# Minibinder design against a HesB-like selenoprotein

The target is a HesB-like selenoprotein from Clostridiaceae, or possibly one domain of it.

Target sequence: METLKKELLAMSDAAYEEFVQFLRSNQVEKNNIRITLAGYACSGPRFGLMVDDKKDGDMETVIKDLTFYIESNLYDEFEGFQILSTEENLGQGMVLRPNKVVESDCGTCSSCG

The starting minibinder has 84 residues: SPYRHELVREESVTLKSGRKIRVEVWARRDGDVWRLLFFIYPEGLSPSMALEVGSEKVRDPSEETLDRAVERAVEEYRRHILGQ

Modelled complex:
């Protein structure tokens, strides 16, 4: 049976294979990956990947040999993630993107006015 | 937004292996100090994704402090990601 967190992270078989190749070509041999948020740039949110162990408050999903950890607050904000292969991203390289696009953190326009 | 960091430094660095990486340092005020985040974009069959390799608290993100932060980010990448 699937876990309750099946929409936490989605990736096709092609994306999975490309992602594993990315990890191994960068000498990342561990399979426990955390998705993080640096912050927002003008172009939107910037996410990162790190090798990490499970922490309290993490949501977890397993895709084949990889285990992903995502802090619950991050899931609350972005409602999950996708990793797309280079081909799926129209030849522009692999990408990690959120399911929910947050154009602005509500209220920021009022502070500008 | 509670996650409003500024990108304060971006550099290309060539490692001893000849591999090129792009280093980003992001900064956010955190009370009386600043928090720096270190992002690395590996080159090669490179995805457009960053590896977060570390963070550091500093009193003032002066240009000299940011120069050292880039060096530390590269060191963290080598140690934590490349196992060197």

The site spans target strands bearing T36, A38, R46 to M50, V95 and L96, a loop containing M94, and a helix bearing F19, F22 and N26. All structures and binding outcomes here come from computation, not experiment.

Substitutions are always in the binder. Each mutant is built on, and compared with, the current lead, initially the starting design.

## 1. Positions 42 and 45

With P to I at position 42 and L to E at position 45, predicted binding is reduced. In the binder's loop, proline rests on target F22 and N26, whereas isoleucine keeps only N26. E45 merely grazes F22 and S25. Less cover for the aromatic ring may contribute, though the substitutions are not separated.

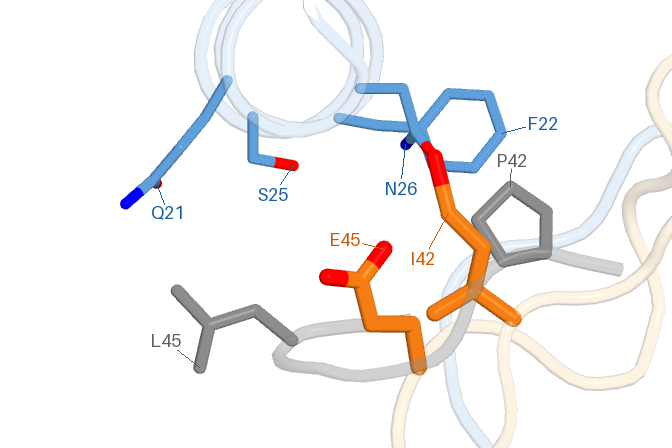
P to I at position 42 and L to E at position 45 near target F22, S25 and N26, with old side chains gray, new ones orange and target residues blue. These views use one predicted model apiece and draw its polar contacts as dashes; the discussion ignores those that don't recur across predictions.

## 2. Positions 37 and 51

Combining L to I at position 37 with L to W at position 51 sharply reduces predicted binding. Both are strand positions. Isoleucine loses the contact with target A38. Tryptophan keeps target F22 and L49 and also reaches L23, V28, I33 and M50, so wider contact does not guarantee a better fit.

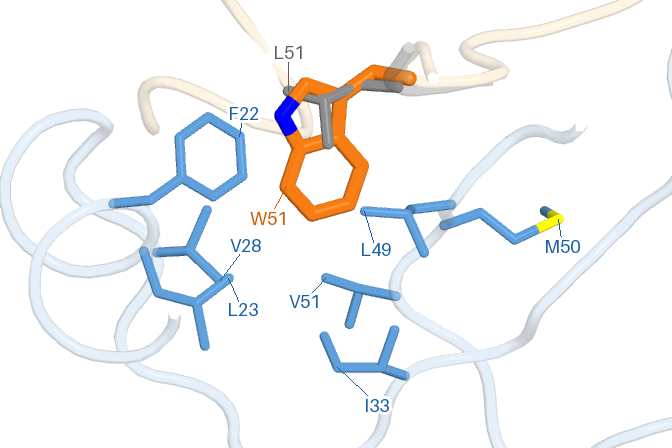
L to W at position 51 among target F22, L23, V28, I33 and L49.

## 3. Positions 47 and 51

Predicted binding is reduced by P to M at position 47 with L to M at position 51. Neither residue at loop position 47 touches the target steadily. Binder M51 keeps target F22 but loses L49, a possible cost that is not isolated here.

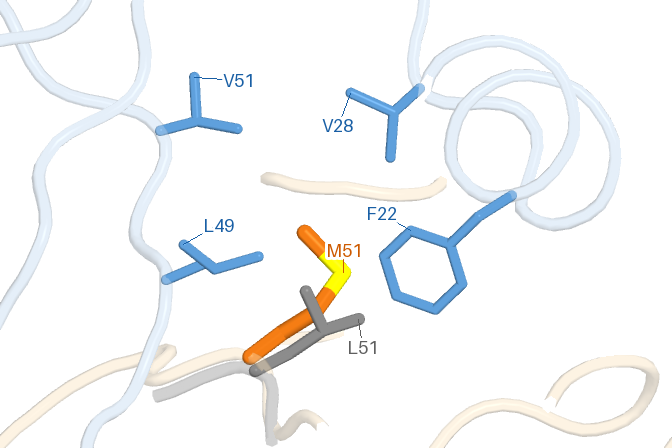
L to M at position 51 beside target F22 and L49.

## 4. Positions 39 and 46

F to L at position 39 with S to G at position 46 improves predicted binding, and this mutant becomes the current lead. Leucine gives up most of phenylalanine's packing on target A38, F47 and G48. Glycine gains a backbone hydrogen bond with target M94, while binder S48 and A50 bond with target F47, and S48 also with L96. The smaller residues may let the backbones settle together.

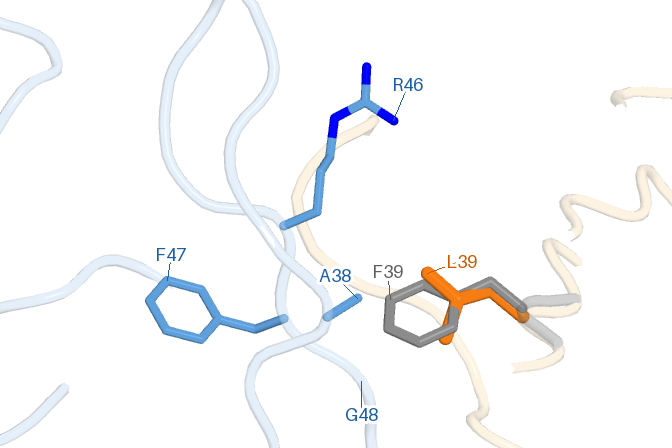
F to L at position 39 facing target A38, F47 and G48.

## 5. Positions 43 and 52

E to A at position 43 and E to D at position 52 leave predicted binding essentially unchanged, so the lead stays. Alanine drops a faint contact with target F22. The shorter aspartate preserves hydrogen bonds to target T36 and L49. Binder G46 and S48 lose their new hydrogen bonds without an evident net penalty.

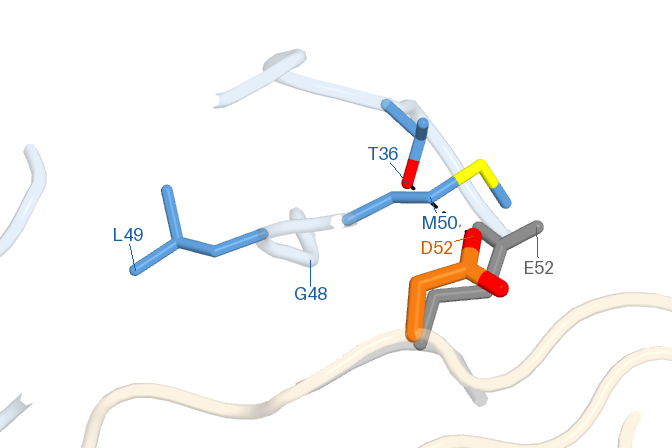
E to D at position 52 near target T36, L49 and M50.

## 6. Position 5

Substituting H to L at position 5 reduces predicted binding. Histidine, in a loop, hydrogen-bonds to target A38 through both side chain and backbone. Leucine instead packs along target A38 to Y40 and pairs its backbone with Y40, while binder W26 loses G39 and Y40. The polar side chain probably helps hold this edge in position.

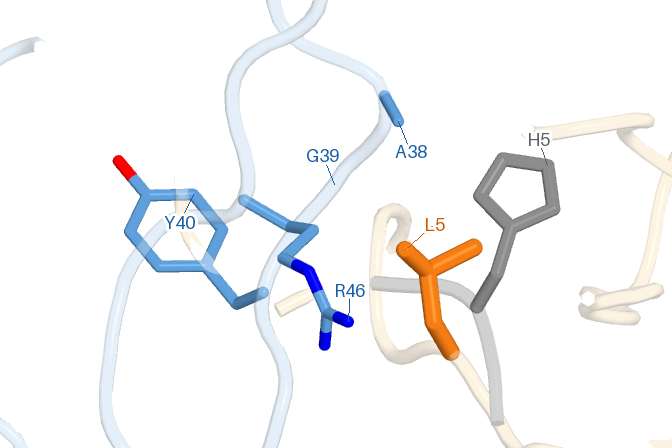
H to L at position 5 near target A38, G39 and Y40, with the old binder overlaid on the new pose.

## 7. Positions 47 and 48

Predicted binding improves with P to D at position 47 and S to N at position 48, and both are carried forward. These loop positions keep the same hydrogen bonds to target R46, F47 and L96, so contacts do not explain the gain. Aspartate's negative charge may complement R46, although no salt bridge appears.

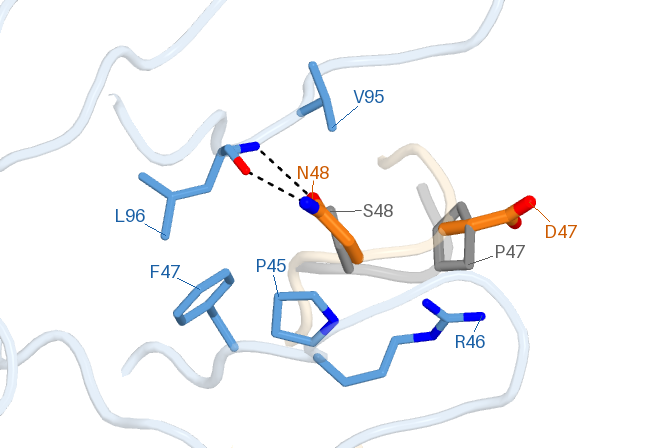
P to D at position 47 and S to N at position 48 near target R46, F47 and L96.

## 8. Positions 45 and 51

The mutant with L to F at position 45 and L to I at position 51 shows reduced predicted binding. Both residues still touch target F22, but position 45 loses target M94 and position 51 loses N26. Binder G44, D47 and N48 also lose backbone hydrogen bonds, suggesting a displaced loop.

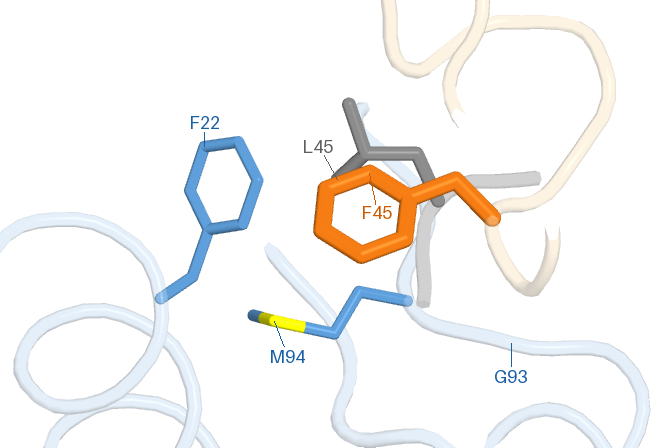
L to F at position 45 beside target F22 and M94.

## 9. Positions 4 and 45

R to W at position 4 plus L to I at position 45 reduces predicted binding. Tryptophan lies against target Y40, as arginine does. Isoleucine keeps target F22 but loses M94, and backbone bonds from binder D47 and N48 disappear. Leucine's shape may suit this loop better, though position 45 is not tested alone.

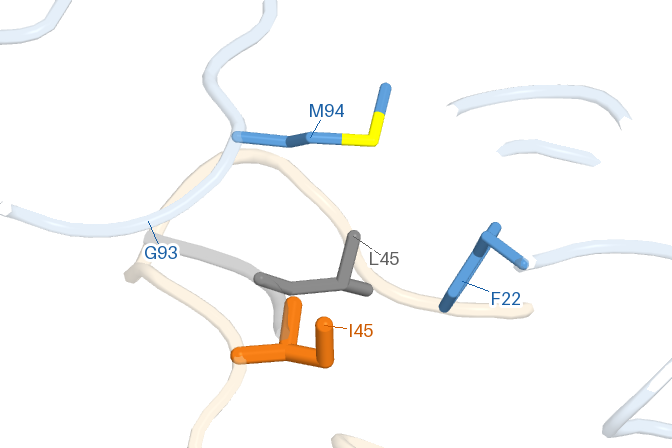
L to I at position 45 beside target F22 and M94.

## 10. Position 28

Predicted binding is effectively unchanged by R to K at position 28, which is not kept. This strand position stays positively charged, and neither side chain contacts the target steadily.

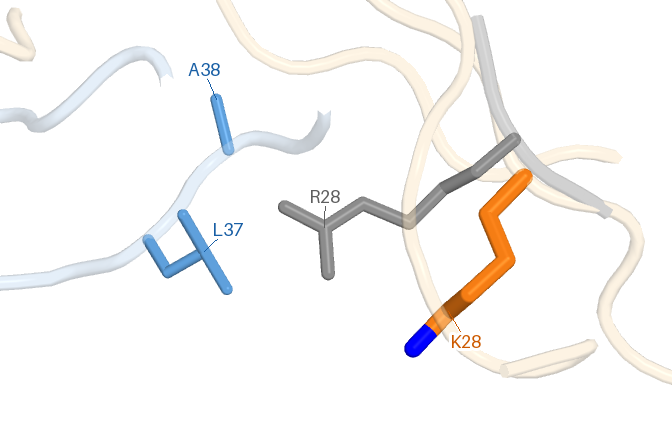
R to K at position 28, shown with target L37 and A38.

## 11. Positions 39 and 47

Pairing L to T at position 39 with D to K at position 47 reduces predicted binding. The smaller, polar threonine only brushes target A38, where leucine packs. Position 47 loses its backbone hydrogen bond to target R46 and now brings a like charge near it. Either effect could be responsible.

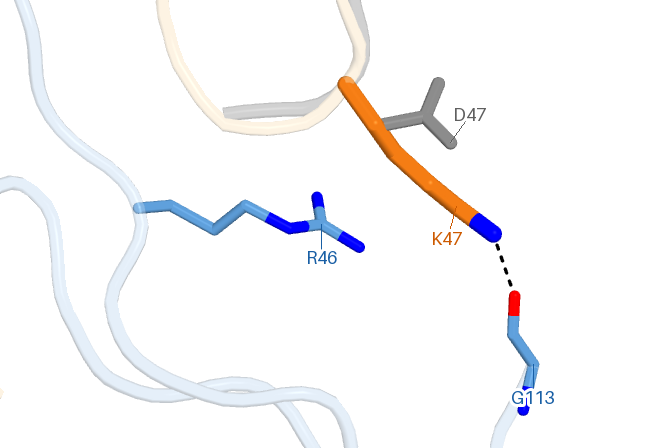
D to K at position 47 near target R46.

## 12. Position 50

A to G at position 50 improves predicted binding and joins the current lead. This strand residue keeps its backbone hydrogen bonds with target F47 and L49, while binder L45 loses target M94. No new contact explains the gain, but removing the methyl group may ease close strand pairing.

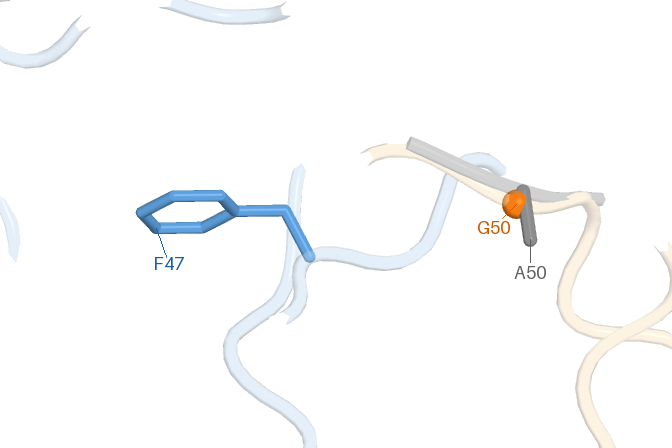
A to G at position 50 beside target F47.

## 13. Position 4

With R to Y at position 4, predicted binding is about the same and the lead stands. Arginine has no steady contact in this lead, whereas tyrosine lies on target L37 and Y40. That extra packing brings no clear benefit.

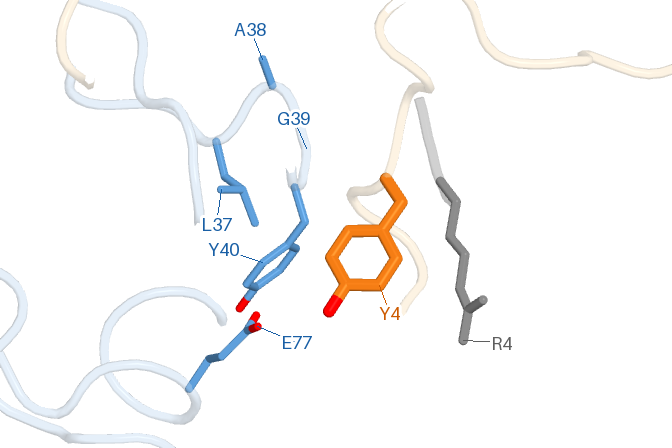
R to Y at position 4 near target L37 and Y40.

## 14. Positions 49 and 82

Predicted binding is greatly reduced by M to S at position 49 with L to F at position 82. Binder M49 nestles among target L49, M94, V95 and L96, while serine touches only F47 and L96. Position 82 loses just faint contacts with target N26 and Q27, making the lost hydrophobic packing the likelier cause.

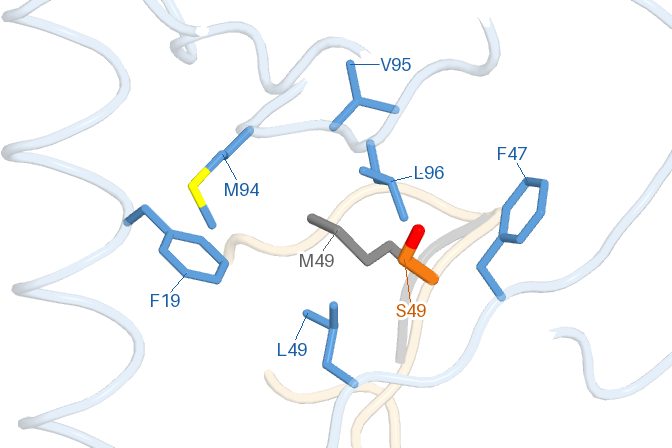
M to S at position 49 among target F47, L49, M94, V95 and L96.

## 15. Positions 19 and 42

R to H at position 19 together with P to L at position 42 causes a large reduction in predicted binding. Histidine gains a hydrogen bond to target N26, and leucine touches N26 as well as F22. These contacts do not explain the drop. Proline's rigidity may support the loop, which would also fit mutant 1.

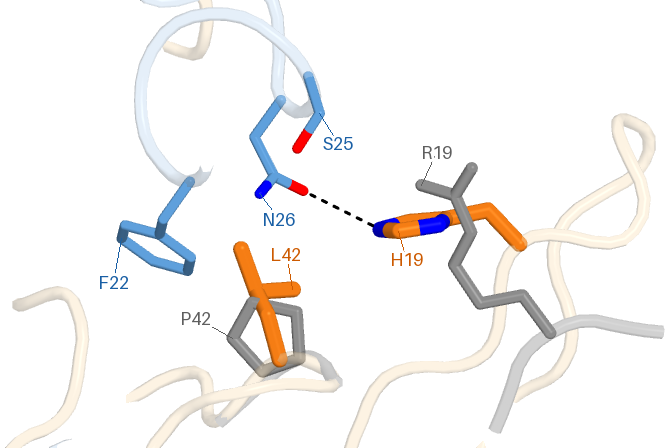
R to H at position 19 and P to L at position 42 near target F22, S25 and N26.

## 16. Positions 51 and 83

L to A at position 51 and G to S at position 83 leave predicted binding roughly unchanged, and neither is kept. Alanine loses target F22 and scarcely reaches L49, while position 83 still grazes target Q27. Binder L39 gains packing on target A38, R46 and F47, perhaps compensating. Leucine at 51 thus appears dispensable here.

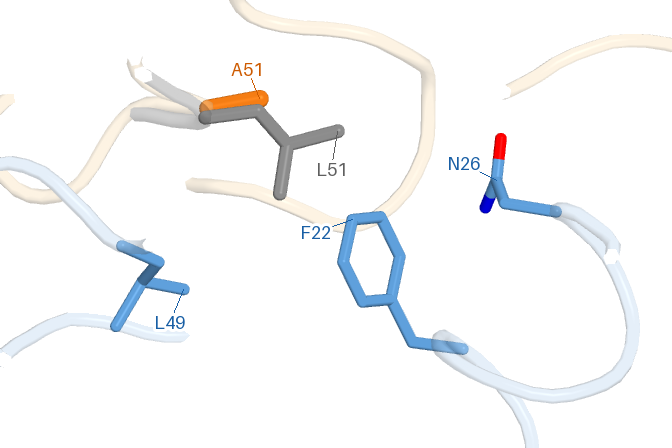
L to A at position 51 near target F22 and L49.

## 17. Positions 49 and 52

With M to W at position 49 and E to L at position 52, predicted binding is strongly reduced. Tryptophan retains methionine's partners and adds target F19, F47 and I83, but may crowd the pocket. Leucine cannot make glutamate's side-chain hydrogen bond to target T36. The two effects cannot be separated.

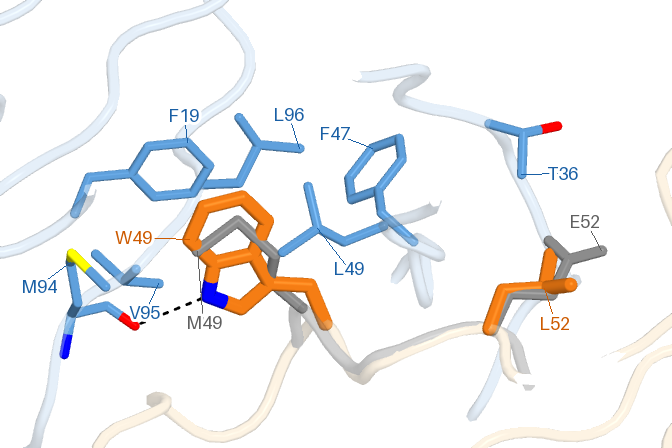
M to W at position 49 and E to L at position 52 near target F19, T36, L49 and L96.

## 18. Position 50

G to N at position 50 reduces predicted binding substantially. Asparagine bonds to target F47 and L49 through its side chain, replacing glycine's backbone pairing. Binder G44, D47 and N48 lose their previous backbone bonds too. Together with the alanine comparison, this suggests little room for a side chain.

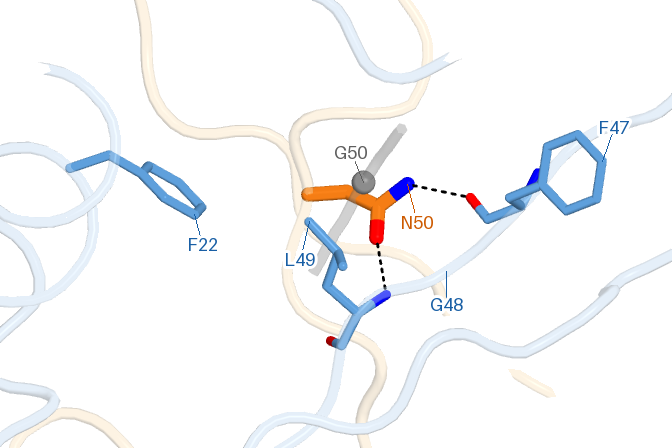
G to N at position 50 against target F47, G48 and L49.

## The resulting design

The best design is mutant 12, with the sequence: SPYRHELVREESVTLKSGRKIRVEVWARRDGDVWRLLFLIYPEGLGDNMGLEVGSEKVRDPSEETLDRAVERAVEEYRRHILGQ

It carries F to L at position 39, S to G at 46, P to D at 47, S to N at 48 and A to G at 50. Predicted binding is greatly improved over the start, and the interface is modelled with confidence.

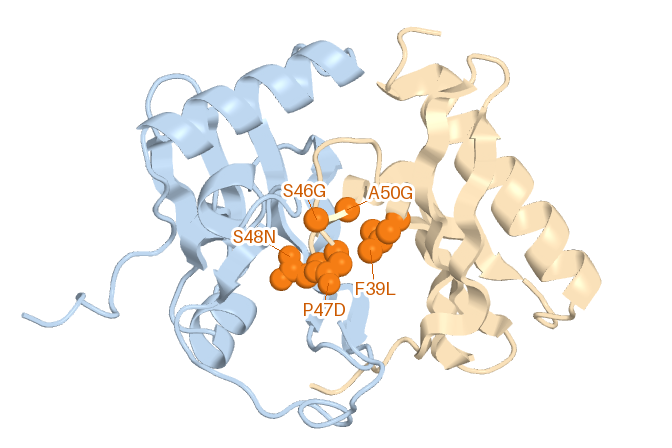
The final complex, with the target pale blue, the binder pale orange and side chains that differ from the start as orange spheres.

## What this target wants

The predictions favor a binder loop and strand, positions 44 to 52, lying backbone to backbone with target M94, F47 and L49. Glycine is preferred at binder position 50, with flexible, hydrophobic methionine at 49 against target L49 and M94 to L96. L39 with G46, and D47 with N48, are favored as pairs.

Around this core, the predictions favor binder H5 bonding to target A38, an acidic residue at 52 for target T36, and P42 and L45 against target F22. Binder E24 and W26 also engage target R46, but are never varied.

They disfavor asparagine at binder position 50 and leucine at 5. Less certainly, since these come from paired substitutions, they argue against serine at 49, tryptophan at 49 or 51, lysine at 47, and replacing P42 or L45.